User: What is the target?

Advisor: It is a tetratricopeptide repeat protein from sulfur-oxidizing symbionts, possibly just one domain of it.

User: Here is its sequence: MLKKMTLDELKAELNAINSSDNHTRKIEICTQILELIPEEAKDDKFKAFNDRGSTYANLGEYQKAINDYYQSIQ

The binder is a nanobody, numbered sequentially along its chain, and it starts as: EVQLQASGGGLVQAGGSLRLSCAASRSISTLFSMGWYRQAPGKQRELVASILYDGKTLYPDSVKGRFAISRDNAENTVYLQMNSLKPEDTAVYYCNTITRRGEEFWGQGTQVTVSS

Where is the site?

Advisor: It is a largely helical surface formed by the target's Ala57, Tyr62, Gln63, Ile66, Tyr69, Tyr70 and Ile73, with Gln74 in a loop. All structures and binding effects here are computed, not measured. Each trial makes replacements in the working design, the best binder so far, and is judged against it.

User: The first trial is Phe32→Trp/Tyr59→Arg/Gly102→His. The binder's Phe32, in CDR1, rests against the target's Tyr69, Tyr70 and Ile73. Tyr59, in CDR2, grazes Tyr62, and the backbone of Gly102, in CDR3, hydrogen-bonds to Tyr70. True or false: predicted affinity rises.

Advisor: False; it goes down. The variant cannot be placed reliably on the target. Added bulk at 32 and 102 may crowd Tyr70, but the three effects cannot be separated.

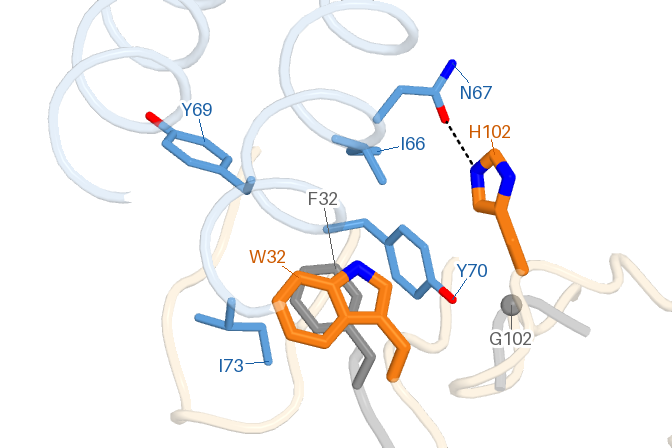
Phe32→Trp and Gly102→His near the target's Tyr69, Tyr70 and Ile73, with old side chains gray, new ones orange and target residues blue. In every panel, a dashed line is a polar contact in that particular model; a bond that most other predictions lack is treated as absent in the text.

User: In CDR2, Lys56 lies against the target's Tyr69, while the backbones of Arg100 and Gly102 in CDR3 bond to Tyr70. Is Lys56→Ile/Arg100→Lys/Gly102→Asp a predicted improvement or a regression?

Advisor: A regression, with no dependable binding position. Glycine allows backbone shapes that other residues resist, so losing it could matter, though either accompanying replacement might too.

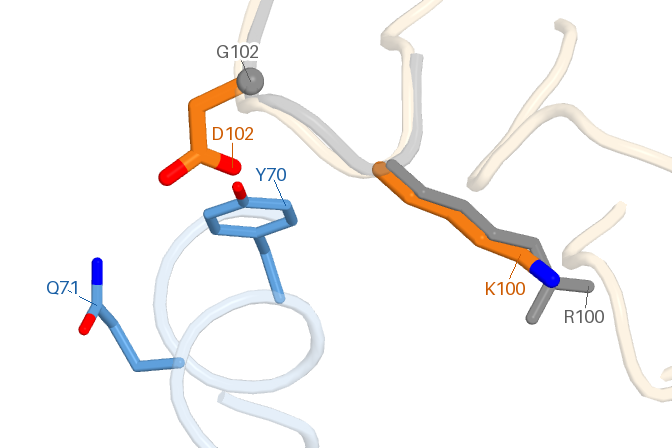
Arg100→Lys and Gly102→Asp, overlaid on the earlier pose, with the target's Tyr70 and Gln71.

User: Tyr53 in CDR2 touches the target's Ile73. Classify Tyr53→Phe as affinity-enhancing, affinity-reducing or neutral in the predictions.

Advisor: Affinity-enhancing, so Phe53 enters the working design. The ring still meets Ile73, a nonpolar contact that presumably needs no hydroxyl. The unchanged contact does not explain the gain.

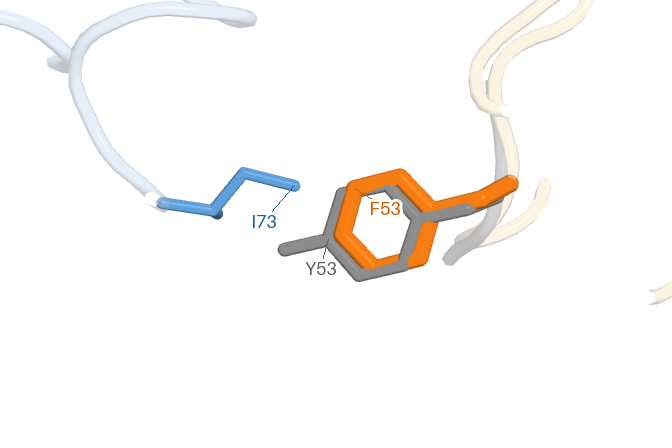
Tyr53→Phe beside the target's Ile73.

User: Phe32→Tyr/Ser50→Asp/Gly102→Val alters the ring against the target's Tyr69, Tyr70 and Ile73, a CDR2 serine brushing Ile66, and the glycine bonded to Tyr70. True or false: modelled binding strengthens.

Advisor: False; it weakens sharply, and the arrangement becomes uncertain. A charge beside nonpolar Ile66, an extra hydroxyl at 32 and a stiffer CDR3 are all possible causes.

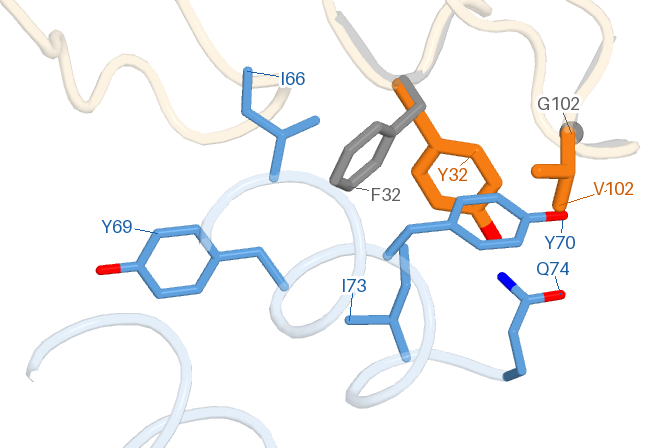
Phe32→Tyr and Gly102→Val, overlaid on the earlier pose, near the target's Ile66, Tyr69, Tyr70 and Ile73.

User: Is Phe32→Pro alone, at that same contact with the target's Tyr69, Tyr70 and Ile73, expected to improve binding or set it back?

Advisor: It is a large predicted setback, leaving no trustworthy pose. Proline probably cannot cover the surface that the phenyl ring spans, and it also constrains the loop.

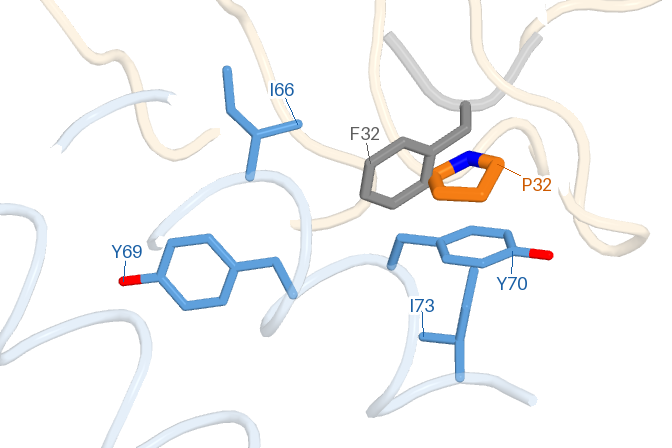
Phe32→Pro with the target's Ile66, Tyr69, Tyr70 and Ile73.

User: Arg101 in CDR3 only skims the target's Tyr70. How would you classify the computed effect of Arg101→Phe?

Advisor: Neutral, and Arg101 stays. Phenylalanine also only skims Tyr70. Trading a charge for a ring makes little difference, which suggests that this side chain contributes little.

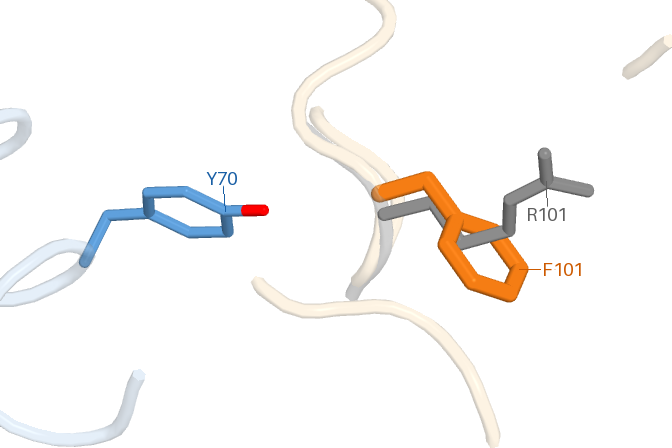
Arg101→Phe near the target's Tyr70.

User: Take Phe32→Met/Thr99→Val/Arg100→Phe. Besides Phe32's usual partners, this involves the target's Tyr70, which Thr99 in CDR3 touches lightly and Arg100 bonds through its backbone. True or false: expected affinity increases.

Advisor: False; it falls steeply, and no reliable complex emerges. Flexible methionine may be a poor substitute for a flat ring, although the CDR3 replacements could share the blame.

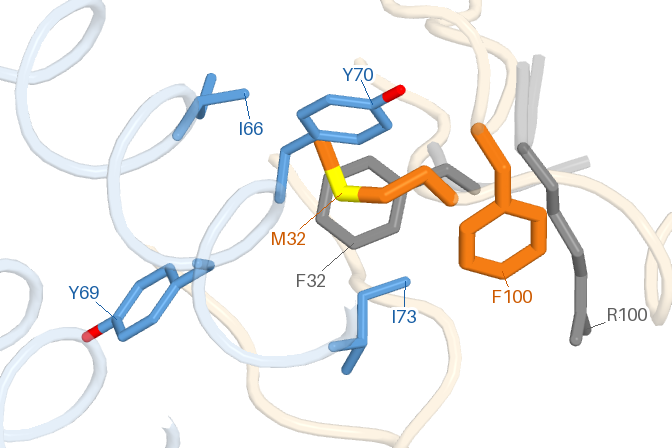
Phe32→Met and Arg100→Phe near the target's Tyr69, Tyr70 and Ile73.

User: Leu52 in CDR2 sits against the target's Tyr69. Is Leu52→Arg an improvement or a regression in modelled binding?

Advisor: A large regression, with the binder's placement left in doubt. Leucine seems to fit snugly against the aromatic ring, where a long, charged side chain may be hard to accommodate.

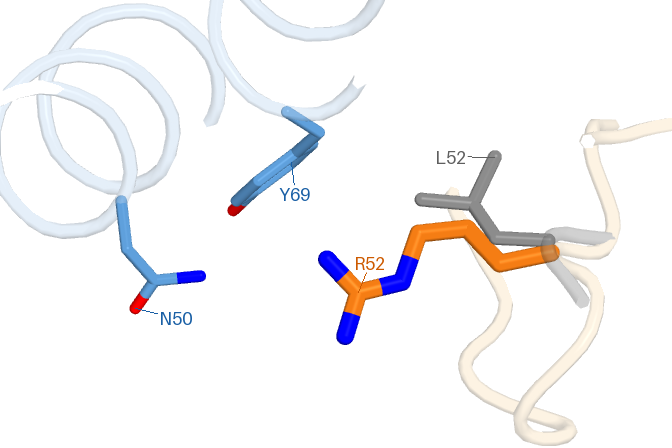
Leu52→Arg, overlaid on the earlier pose, with the target's Asn50 and Tyr69.

User: Leu58, also in CDR2, contacts the target's Ile66 and Tyr69. Is Leu58→Phe predicted to enhance affinity, reduce it or be neutral?

Advisor: To reduce it. The ring keeps both partners and also reaches the target's Ala57 and Tyr62, but the binder's framework Pro60 loses its contact with Tyr62. The larger residue may displace its neighbor, so touching more need not mean fitting better.

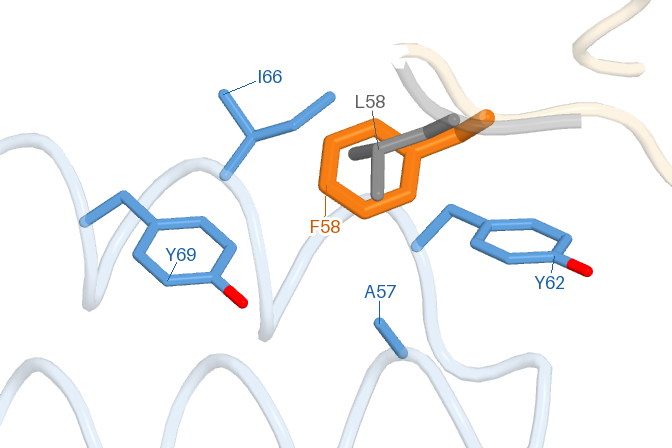
Leu58→Phe among the target's Ala57, Tyr62, Ile66 and Tyr69.

User: In Ile28→Val/Thr30→Ser/Arg100→Met, the two CDR1 residues have no lasting target contact, and Arg100 has its backbone bond to Tyr70. True or false: computed affinity goes up.

Advisor: True, and all three join the working design. Val28 and Ser30 remain out of steady contact, while Met100 keeps the bond, which needs no arginine side chain. An uncharged residue may suit this nonpolar neighborhood, but no single replacement can take the credit.

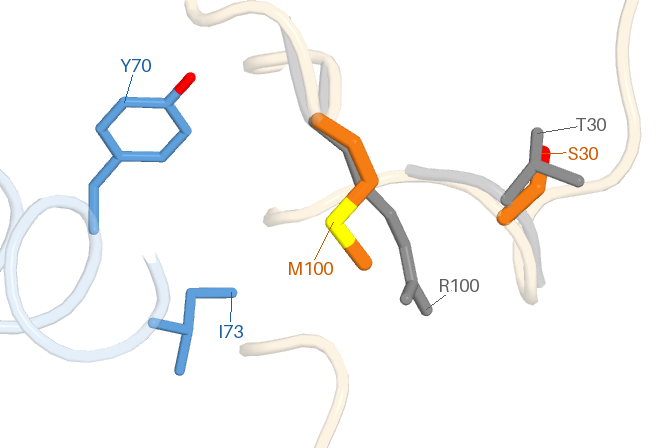
Arg100→Met and Thr30→Ser, shown with the target's Tyr70 and Ile73.

User: The binder's Thr57 in CDR2 makes no steady contact with the target. Is Thr57→Leu a predicted improvement or a regression?

Advisor: Neither; it performs on par and is not kept. Leu57 likewise stays off the target, which probably explains the indifference. The binder's framework Tyr37 regains a hydrogen bond to the target's Gln63 seen in the starting design, without evident benefit.

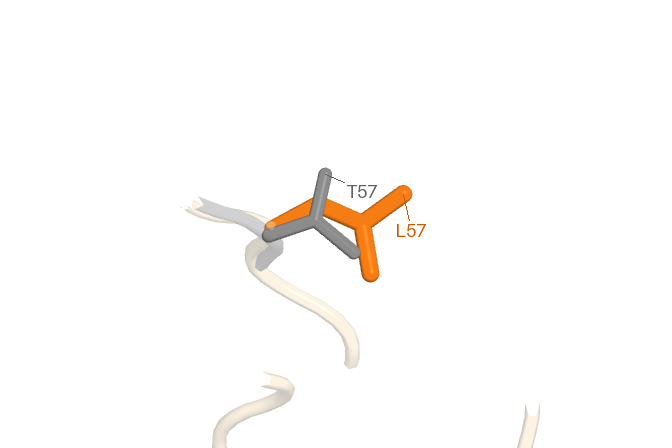
Thr57→Leu, with no target residue close enough to draw.

User: Phe32 meets the target's Tyr69, Tyr70 and Ile73, Ser50 brushes Ile66, and Phe53 touches Ile73. Classify the expected effect of Phe32→Ile/Ser50→Tyr/Phe53→Tyr.

Advisor: Strongly affinity-reducing, with no credible pose. Tyr53 sits against the target in the starting design, so losing the ring at 32 or crowding position 50 seems a likelier cause.

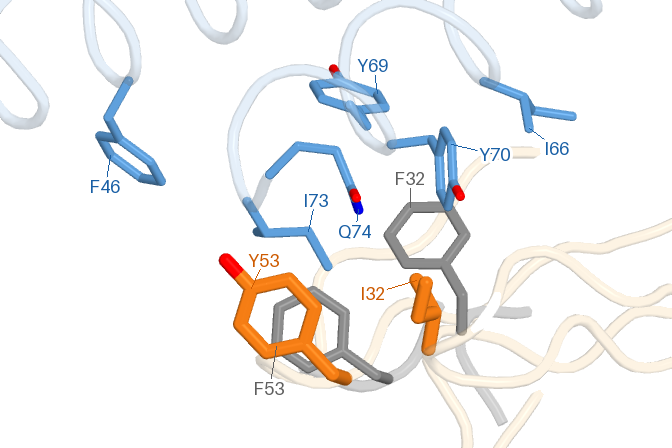
Phe32→Ile and Phe53→Tyr near the target's Tyr69, Tyr70 and Ile73.

User: Leu52 lies on the target's Tyr69, and in the current working design both Arg101 and Gly102 bond to Tyr70 through their backbones. True or false: Leu52→Ile/Arg101→Ser/Gly102→Ser raises predicted affinity.

Advisor: False; it drops. Ile52 only grazes Ile66 and Tyr69. Ser101 loses its hydrogen bond, while Ser102 keeps its own and also leans on Tyr70. The looser contacts at 52 and 101 may outweigh that addition.

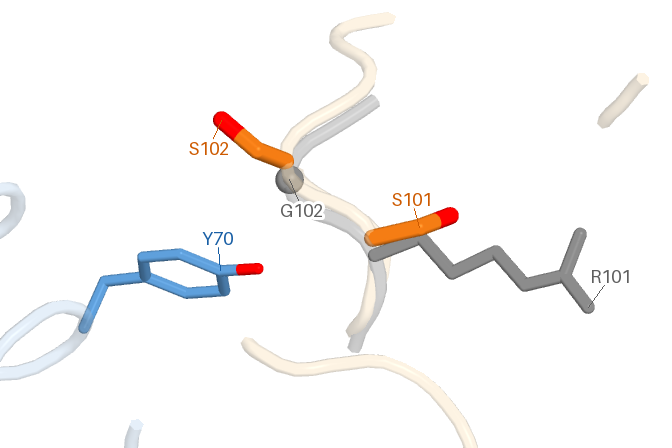
Gly102→Ser and Arg101→Ser beside the target's Tyr70.

User: Phe53 touches the target's Ile73, Thr57 has no steady partner, and Tyr59 now makes a backbone hydrogen bond to Tyr62. Is Phe53→Tyr/Thr57→Leu/Tyr59→Ile a modelled improvement or a regression?

Advisor: An improvement, and all three are carried forward. Tyr53 keeps the Ile73 contact, Leu57 stays clear, Ile59 merely brushes Tyr62, and the binder's Leu58 loses Tyr69. These contacts do not explain the gain. Since phenylalanine at 53 does better in the earlier single replacement, the preference there may depend on its neighbors.

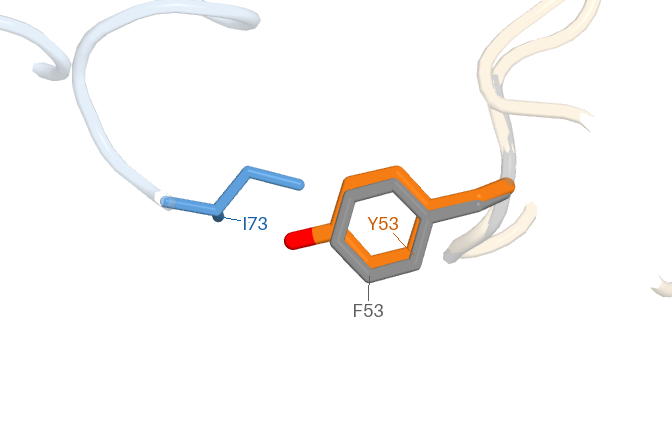
Phe53→Tyr beside the target's Ile73.

User: Phe32 still rests on the target's Tyr69, Tyr70 and Ile73. How do the predictions classify Phe32→Ile by itself?

Advisor: As strongly affinity-reducing, with the docking uncertain. Isoleucine is hydrophobic too, so the position apparently needs the size and flat shape of phenylalanine.

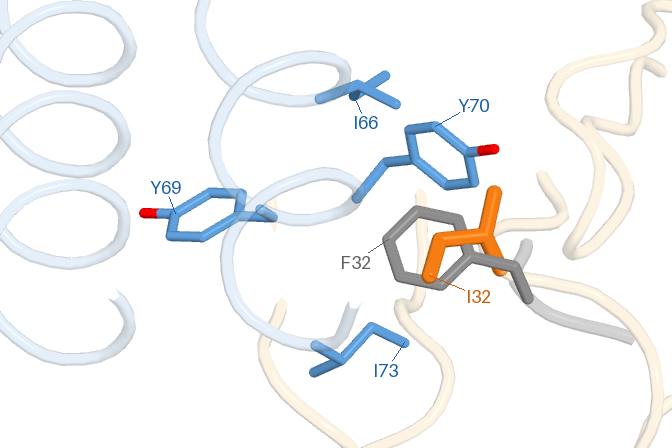
Phe32→Ile with the target's Ile66, Tyr69, Tyr70 and Ile73.

User: Leu52→Val/Thr99→Asp/Gly102→Pro changes the leucine on the target's Tyr69, the threonine grazing Tyr70 and the glycine bonded to it. True or false: binding is expected to tighten.

Advisor: False; predicted binding is far weaker. Val52 still meets Tyr69 and the binder's Met100 gains Ile73, but Asp99 loses contact and Pro102 touches Tyr70 without the hydrogen bond. Proline lacks a backbone NH and restricts the loop, which may contribute.

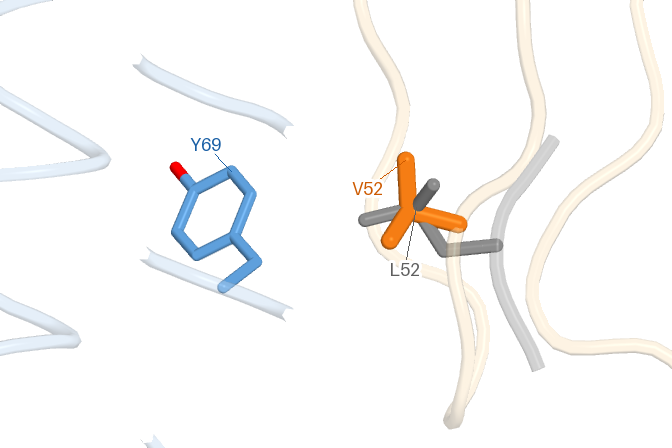
Leu52→Val beside the target's Tyr69.

User: Leu58 contacts the target's Ile66, while Arg101 and Gly102 make their backbone bonds to Tyr70. Is Leu58→Glu/Arg101→Met/Gly102→Asp a computed improvement or a regression?

Advisor: A large regression, and the binding position is unresolved. Two acidic groups on a mostly nonpolar surface could be costly to shield from water, though neither is tried alone.

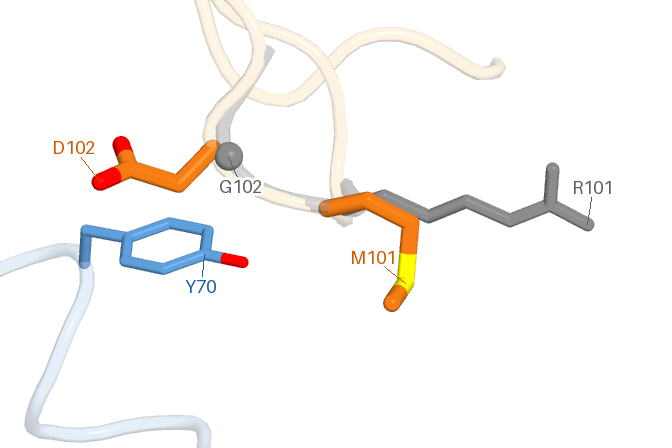
Gly102→Asp and Arg101→Met, overlaid on the earlier pose, with the target's Tyr70.

User: Val28 in CDR1 and Glu103 in CDR3 have no steady target contact, and Ile59 brushes the target's Tyr62. Classify the predicted effect of Val28→Ile/Ile59→Tyr/Glu103→Leu.

Advisor: Neutral, so the working design stands. Tyr59 restores the backbone bond to Tyr62, while Ile28 and Leu103 stay off the target. That bond may be worth little, unless the other replacements offset it.

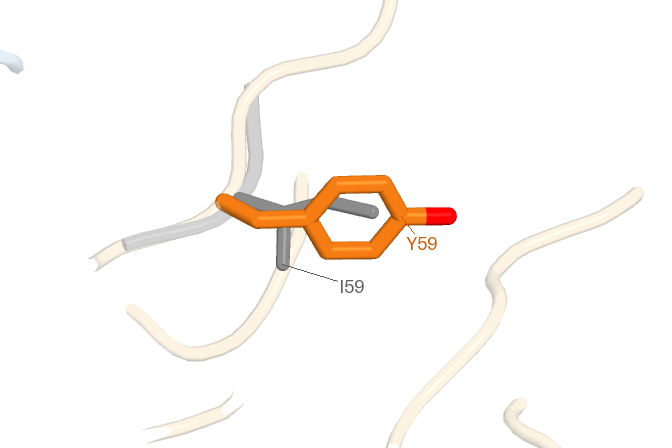
Ile59→Tyr, with no target residue close enough to draw.

User: Which design comes out best overall?

Advisor: The one carrying Ile28→Val/Thr30→Ser/Thr57→Leu/Tyr59→Ile/Arg100→Met, with position 53 back at tyrosine. It is predicted to bind far better than the start, though its modelled interface is only moderately certain.

Its sequence is: EVQLQASGGGLVQAGGSLRLSCAASRSVSSLFSMGWYRQAPGKQRELVASILYDGKLLIPDSVKGRFAISRDNAENTVYLQMNSLKPEDTAVYYCNTITMRGEEFWGQGTQVTVSS

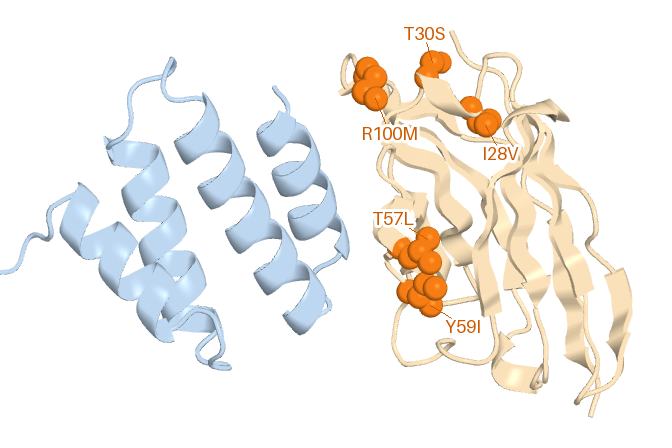
The whole final complex, with the target pale blue, the binder pale orange and side chains that differ from the start as orange spheres.

User: What does this target want from a binder?

Advisor: The predictions favor closely fitted, mostly nonpolar side chains. The clearest preference is for the binder's Phe32 against the target's Tyr69, Tyr70 and Ile73, since every variant replacing it fares worse. They also favor leucine at 52 against Tyr69, leucine at 58 against Ile66, and an aromatic ring at 53 against Ile73. The binder's Lys56 adds contact with Tyr69, and its framework Leu47 and Pro60 cover Tyr62.

In CDR3, positions 100 to 102 hold the target's Tyr70 through backbone hydrogen bonds. Methionine serves at 100, and glycine looks safest at 102, although it is only ever replaced in combination.

The predictions argue against giving up Phe32, putting arginine at 52 or enlarging 58 to phenylalanine. More tentatively, they disfavor acidic residues on the contact face and anything that stiffens CDR3.